# Substitutions in a nanobody against a Piscirickettsia phage baseplate plug protein

The target was a phage baseplate plug family protein from Piscirickettsia, possibly a single domain of it, and the binder was a 113-residue nanobody. All structures and binding effects here were computed; none was measured.

Target sequence: MAEIITLNSTYSNYTETVALESTAYIFTVRWNTRDETWRISIADTDGNAILSGLKLLPYSPLVQRYKLTNFITGELIGINTANQYEPPTRNNLGTDFKLFYLTQDEINEAI

Starting design: DVQLQASGGGSVQAGGSLRLSCVASQNILEFLYLGWYRQVPGSQRERVALIFAPKITYAGSVEGRFTISRDNAKNSIYLQMNNLKPEDSAVYYCRAAGADDYWGQGTQVTVSS

Here is the predicted structure of the unmutated complex.
Amino acid sequence: MAEIITLNSTYSNYTETVALESTAYIFTVRWNTRDETWRISIADTDGNAILSGLKLLPYSPLVQRYKLTNFITGELIGINTANQYEPPTRNNLGTDFKLFYLTQDEINEAI
Amino acid sequence: DVQLQASGGGSVQAGGSLRLSCVASQNILEFLYLGWYRQVPGSQRERVALIFAPKITYAGSVEGRFTISRDNAKNSIYLQMNNLKPEDSAVYYCRAAGADDYWGQGTQVTVSS
């Protein structure tokens, strides 16, 4: 089953550790006031950048289009449970807007 | 806990049509994918149609004949089945899945020659 990645909107810029496929990563979650979007940057625990400035949009896969060999085999994708096609607002990240991790098998089921 | 209530099955002649409905007890926007599956006794349950927004996919054997749809306001998922064939006879199950995986109780479809 898909796993929810817990996010929150309390702070406009924060970090959290997220375990994906049994490996820990550091997510930096930031509200971009210029274009009014939430963004996620991902690094390994040594601080080496993996992906930077990923814009959170509903139904927009974040990872596999980059074809990375040093990251997860699965995918990260968000949904908006209040407004299906709207990006998260400043205040609904982690509540109405939910980020999921999907395994490769779960991605293949959808295709 | 989510409840899925499937209905609309029945008996029809080959070439006929049926429309299956599945009503969820909560907001279907909370699920990553919504689908219809079918099972004949002694076989594995197979995927018939899936919504993984914005994508919709169909099993090759039903493409062009079946249409999956949703009505978010009614928390409902539908399967319109046209030009039915005897090989479409099965129990049809709706599915709503995301962090958890929920199945309807099934509705029997029987297509006679």
């Amino acid at each position: 089953m898909a796993e929810i990645i817990t996010l929150n909107s309390t702070y406009s810029n924060y970090t959290e550790t997220v375990a994906l496929e049994s490996t820990a990563y550091i997510f930096t979650v930031r509200w971009n006031t210029r274009d009014e979007t939430w963004r996620i940057s991902i690094a390994d625990t040594d601080g080496n950048a993996i992906l930077s400035g990923l814009k959170l949009l509903p139904y927009s896969p974040l990872v596999q289009r980059y074809k990375l060999t040093n990251f997860i085999t699965g995918e990260l994708i968000g949904i908006n449970t209040a407004n299906q096609y709207e990006p998260p607002t400043r205040n609904n990240l982690g509540t109405d807007f939910k980020l999921f991790y999907l395994t490769q098998d779960e991605i293949n089921e959808a295709i | 806990d989510v409840q899925l209530q499937a209905s609309g099955g029945g008996s029809v002649q080959a070439g006929g049509s049926l429309r299956l409905s599945c009503v969820a007890s909560q907001n279907i926007l909370e699920f990553l994918y919504l689908g219809w599956y079918r099972q004949v006794p002694g076989s594995q349950r197979e995927r018939v149609a899936l919504i993984f927004a914005p994508k919709i996919t169909y099993a090759g054997s039903v493409e062009g004949r079946f249409t999956i749809s949703r009505d978010n306001a009614k928390n409902s998922i539908y399967l319109q089945m046209n030009n039915l064939k005897p090989e479409d006879s099965a129990v049809y199950y709706c599915r709503a899945a995301g962090a958890d995986d929920y199945w309807g109780q099934g509705t029997q479809v029987t297509v006679s020659s």

Numbering runs sequentially along each chain, without an antibody scheme.

In the starting model, CDR1 lay against target Thr81 and Gln84, with its Leu32 on the strand residues Phe100 and Leu102. CDR2 touched target Tyr59, Leu102 and Ala110. CDR3 ran along the target's N-terminus, and its Arg95 formed a salt bridge with target Glu109. From the framework, Arg47 hydrogen-bonded to the target's C-terminal backbone and Asn72 to target Gln84.

Each variant was built on and compared with the incumbent, the best design so far. Substitutions always refer to the binder.

## 1. F52Y and A97V

This pair left predicted affinity about level and was not kept. In CDR2, Phe52 had rested on target Leu102 and Ala110, whereas tyrosine, with its added hydroxyl, lay against Ile77. Binder Leu32 also lost target Phe100. In CDR3, Val97 only grazed target Met1, as alanine had.

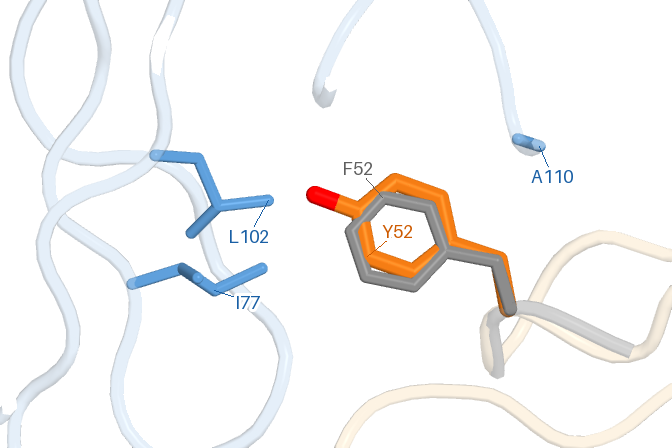
F52Y beside target Ile77, Leu102 and Ala110, with the old side chain gray, the new one orange and target residues blue. The close-ups each come from a single predicted structure, whose polar contacts are dashed; the text goes by what most predictions agree on, which may be fewer bonds.

## 2. L50H and F52V

Together these were predicted to weaken binding greatly. Both CDR2 residues had covered target Ala110, and Phe52 also reached Leu102. The variant could not be placed reliably. A polar histidine and a shorter valine may cover this nonpolar surface poorly, but their effects could not be separated.

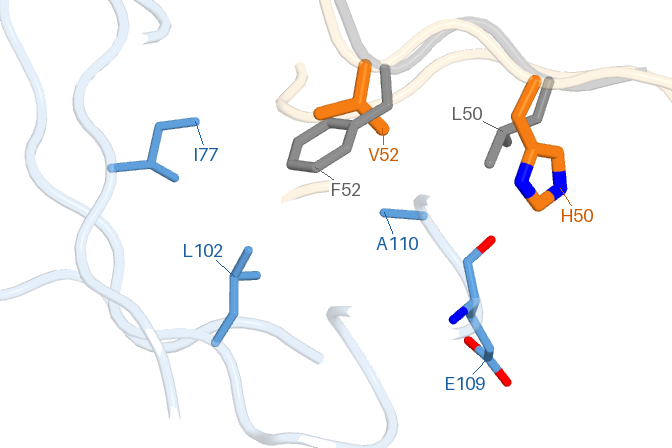
L50H and F52V near target Ile77, Leu102, Glu109 and Ala110.

## 3. L32F

With phenylalanine at this CDR1 position, the nanobody was less likely to bind, by the model. Leu32 had fitted against target Phe100 and Leu102, and no dependable pose emerged after the substitution. Both side chains are hydrophobic, so the ring's size or shape was the likelier problem.

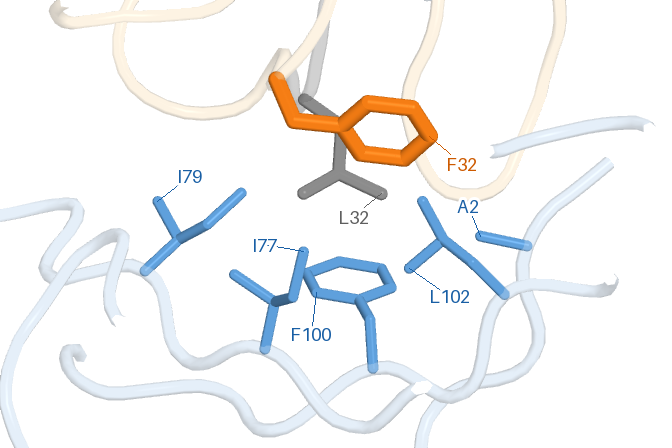
L32F among target Ala2, Ile77, Ile79, Phe100 and Leu102.

## 4. R95N and D100V

Predicted affinity fell with these CDR3 substitutions. Arg95 had paired with target Glu109, while Asp100 only brushed Met1. The new pose was uncertain. Short, neutral asparagine cannot form a salt bridge, a plausible cost, though Val100 may have contributed.

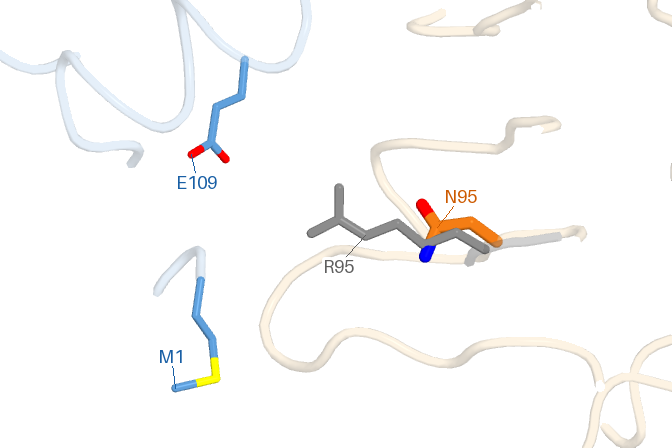
R95N with target Met1 and Glu109.

## 5. L32F and D101P

This combination lowered predicted affinity sharply. Leu32 had contacted target Phe100 and Leu102, and CDR3 Asp101 had lain against Met1; the variant had no trustworthy pose. The drop exceeded that for L32F alone, suggesting that proline added harm, perhaps by constraining the CDR3 backbone.

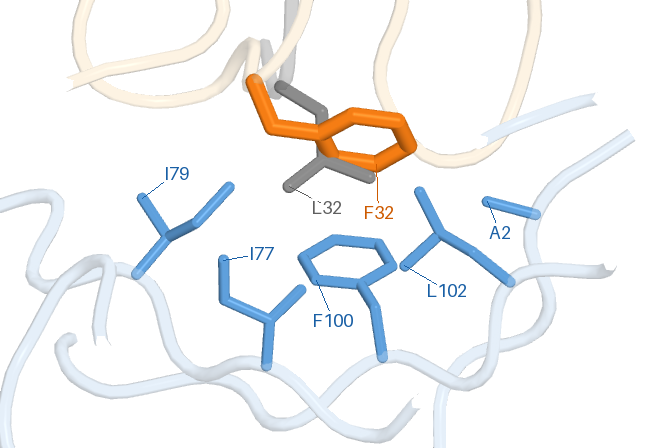
L32F shown with target Ala2, Ile77, Ile79, Phe100 and Leu102.

## 6. L29N and D101V

The model made this variant less likely to bind. CDR1 Leu29 had spanned target Thr81 and Gln84, but the more polar asparagine kept only Thr81. Val101 stayed on target Met1, and binder Phe52 picked up Ile77. Losing the Gln84 contact may have mattered, although neither substitution was tested alone.

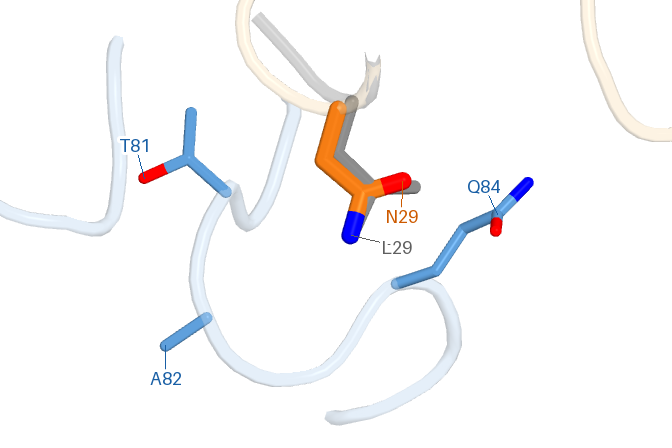
L29N beside target Thr81, Ala82 and Gln84.

## 7. E30Q

This CDR1 substitution was predicted to strengthen binding, and the variant became the incumbent. Glu30 had pressed against target Thr81, whereas glutamine only skimmed Ile79, Thr81 and Phe100. No firmer contact explained the gain. Removing a charge beside nonpolar residues may have reduced the cost of shedding water.

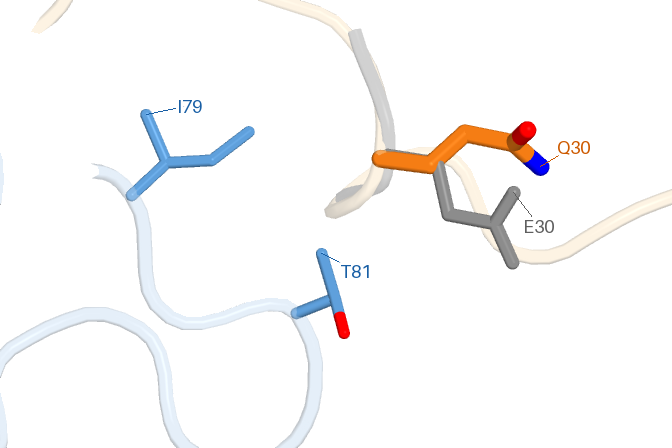
E30Q next to target Ile79 and Thr81.

## 8. N27Y

Predicted affinity fell steeply with tyrosine here. Asn27 in CDR1 had hydrogen-bonded to the backbone of target Thr81, and tyrosine made no lasting contact with the target. The short amide probably offered a reach and geometry that the bulky ring could not reproduce.

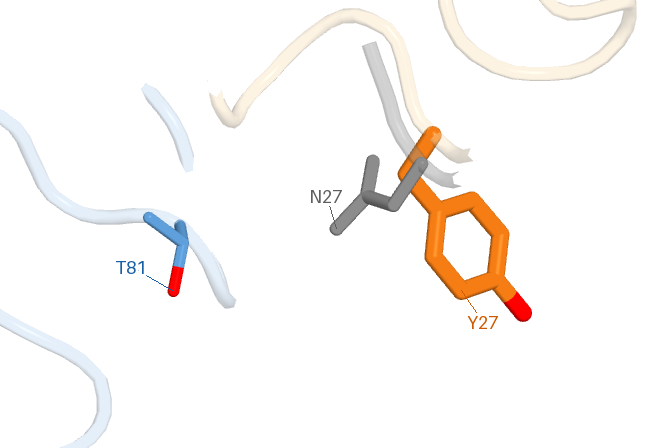
N27Y near target Thr81.

## 9. T57S and G98A

These substitutions were predicted to strengthen binding greatly, and both passed into the new incumbent. In CDR3, Ala98 preserved glycine's backbone hydrogen bond with target Ala2 and added packing against Phe100. In CDR2, Thr57 had grazed target Ala110 and Ile111, while serine made no steady contact.

Elsewhere, binder Phe52 gained target Ile77 and binder Ala97 settled on Met1, while binder Arg47 lost its bond to the Glu109 backbone. The new methyl at position 98 may have filled a gap and steadied the loop, but its share of the gain was not isolated.

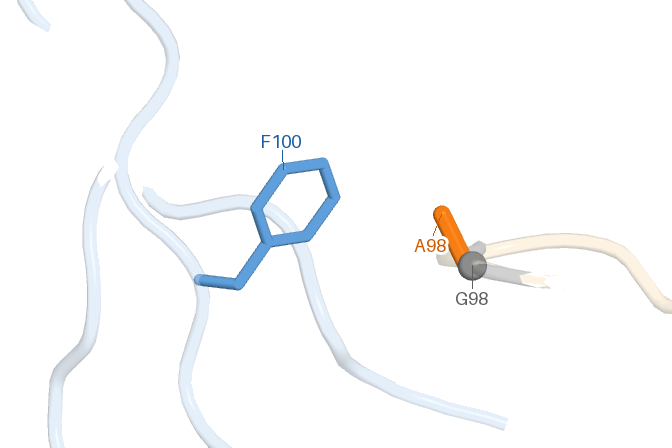
G98A beside target Phe100.

## 10. F52L

Leucine made the nanobody less likely to bind, by the model. The incumbent's Phe52 bridged target Ile77 and Leu102, whereas leucine touched Leu102 and Ala110. Binder Ala97 also came off target Met1. Since the earlier tyrosine-containing variant held level, an aromatic ring probably covered this patch better than a smaller aliphatic chain.

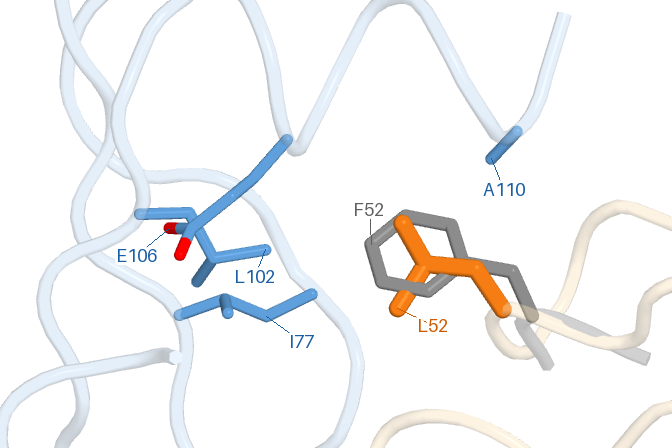
F52L among target Ile77, Leu102, Glu106 and Ala110.

## 11. A53P and D101W

The pair was predicted to weaken binding. Pro53 in CDR2 still met target Tyr59, and Trp101 still met Met1. Binder Arg47 regained the target Glu109 backbone, but binder Phe52 lost Ile77. These shifts did not show which substitution was responsible.

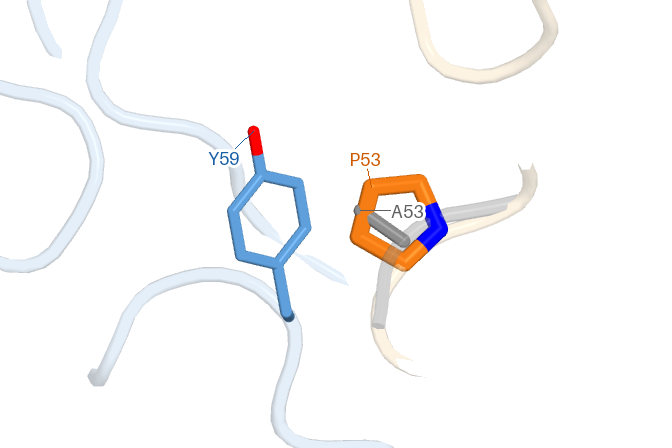
A53P next to target Tyr59.

## 12. L50E

Glutamate brought a large fall in predicted affinity. Leu50 had sat on Ala110 in the target's C-terminal helix; its replacement lost that contact and only brushed Glu109. This probably traded hydrophobic burial for repulsion between like charges. The earlier histidine variant was also consistent with a preference for a nonpolar residue here.

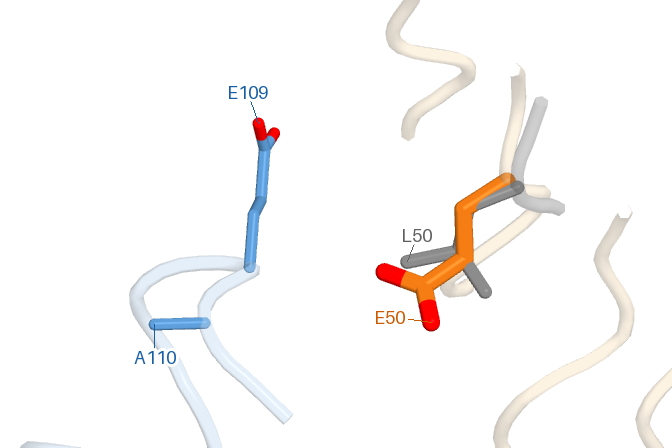
L50E beside target Glu109 and Ala110.

## 13. Q30I

Isoleucine was predicted to weaken binding. Gln30 had lightly touched target Ile79 and Thr81, and isoleucine packed against Thr81, while binder Phe52 lost target Ile77. Like glutamate, it touched Thr81 more closely yet fared worse than glutamine, suggesting that this position suited a flexible, neutral, polar side chain.

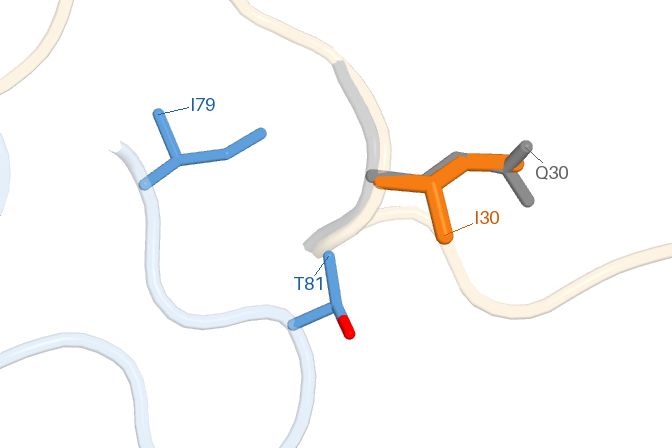
Q30I near target Ile79 and Thr81.

## 14. P54D

Predicted affinity rose with this CDR2 substitution, which was carried into the incumbent. Proline had barely reached target Tyr59, whereas aspartate lay against it. Target Ile77 gained contact with binder Leu32 and lost it with Phe52. Removing proline's constraint may have let the loop settle closer; no new salt bridge accounted for the gain.

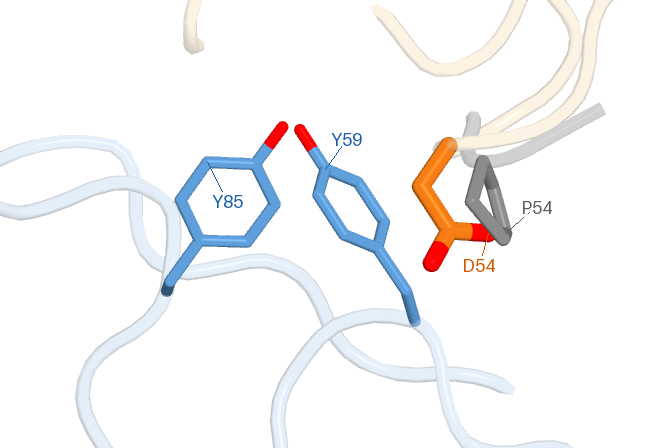
P54D with target Tyr59 and Tyr85.

## 15. L32P

By the model, this variant was far less likely to bind. Leu32 had covered target Ile77, Ile79, Phe100 and Leu102, but proline kept only Ile79 and Phe100. Binder Arg47, Ala98 and Ala99 lost target Ile111, Phe100 and Ile4, respectively. New contacts from binder Tyr33 to Glu106 and from the Ala99 backbone to Ala2 did not compensate. Taken with L32F, this suggested a site closely matched to leucine's shape.

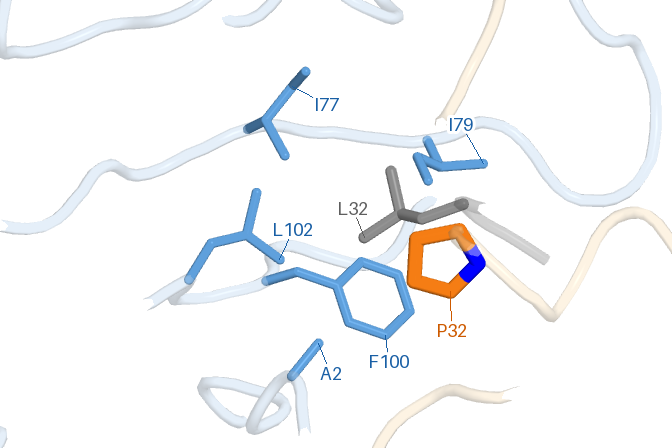
L32P among target Ala2, Ile77, Ile79, Phe100 and Leu102.

## 16. A53N

Asparagine left predicted affinity essentially unchanged, so the incumbent stood. It kept alanine's packing on target Tyr59, hydrogen-bonded to that residue's backbone and reached Ile77. Binder Asp54 gained hydrogen bonds to target Gln84 and Tyr85, and binder Phe52 reached Ile107, while Leu32 lost Ile77. The new bonds may merely have repaid the cost of removing water from polar groups.

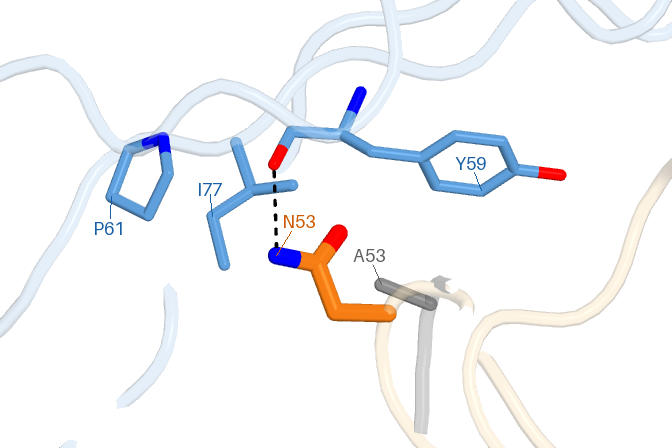
A53N near target Tyr59, Pro61 and Ile77.

## The resulting design

The best design was variant 14, carrying E30Q, P54D, T57S and G98A. It was predicted to bind far more strongly than the starting design, with a confidently modelled interface.

Final sequence: DVQLQASGGGSVQAGGSLRLSCVASQNILQFLYLGWYRQVPGSQRERVALIFADKISYAGSVEGRFTISRDNAKNSIYLQMNNLKPEDSAVYYCRAAAADDYWGQGTQVTVSS

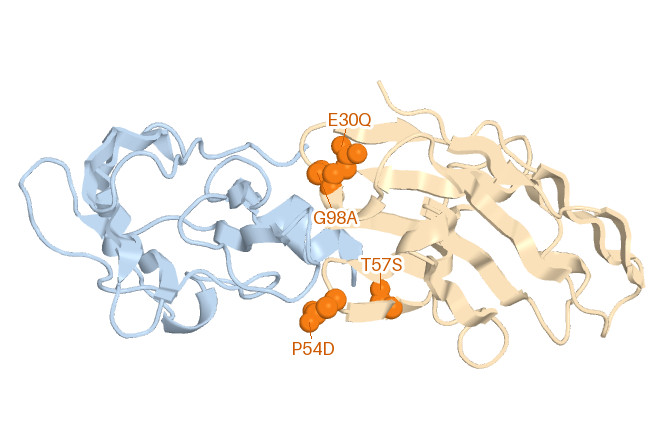
The final complex, with the target pale blue, the binder pale orange and side chains that differ from the start as orange spheres.

## What the predictions favored

The predictions favored close hydrophobic coverage of the target's strand residues Ile77, Ile79, Phe100 and Leu102 and its helical Ala110. The binder supplied this through leucines at 32 and 50 and an aromatic ring at 52. Alanine at 98, introduced with Ser57, touched target Phe100 while keeping the backbone bond to Ala2.

Around that core, the model preferred a short amide at binder position 27 for the target Thr81 backbone, neutral glutamine at 30, and aspartate over proline at 54 beside target Tyr59. Binder Arg95 and Tyr37 engaged target Glu109, Arg47 and Ser57 held the C-terminal backbone, and Leu29 lay on Thr81 and Gln84, though none of these was tested alone.

The predictions argued against phenylalanine or proline at 32, an acid at 50, a smaller aliphatic residue at 52, tyrosine at 27, and glutamate or isoleucine at 30. Every variant replacing binder Asp101 also fared worse, always alongside another substitution. Extra hydrogen bonds alone did not ensure higher predicted affinity.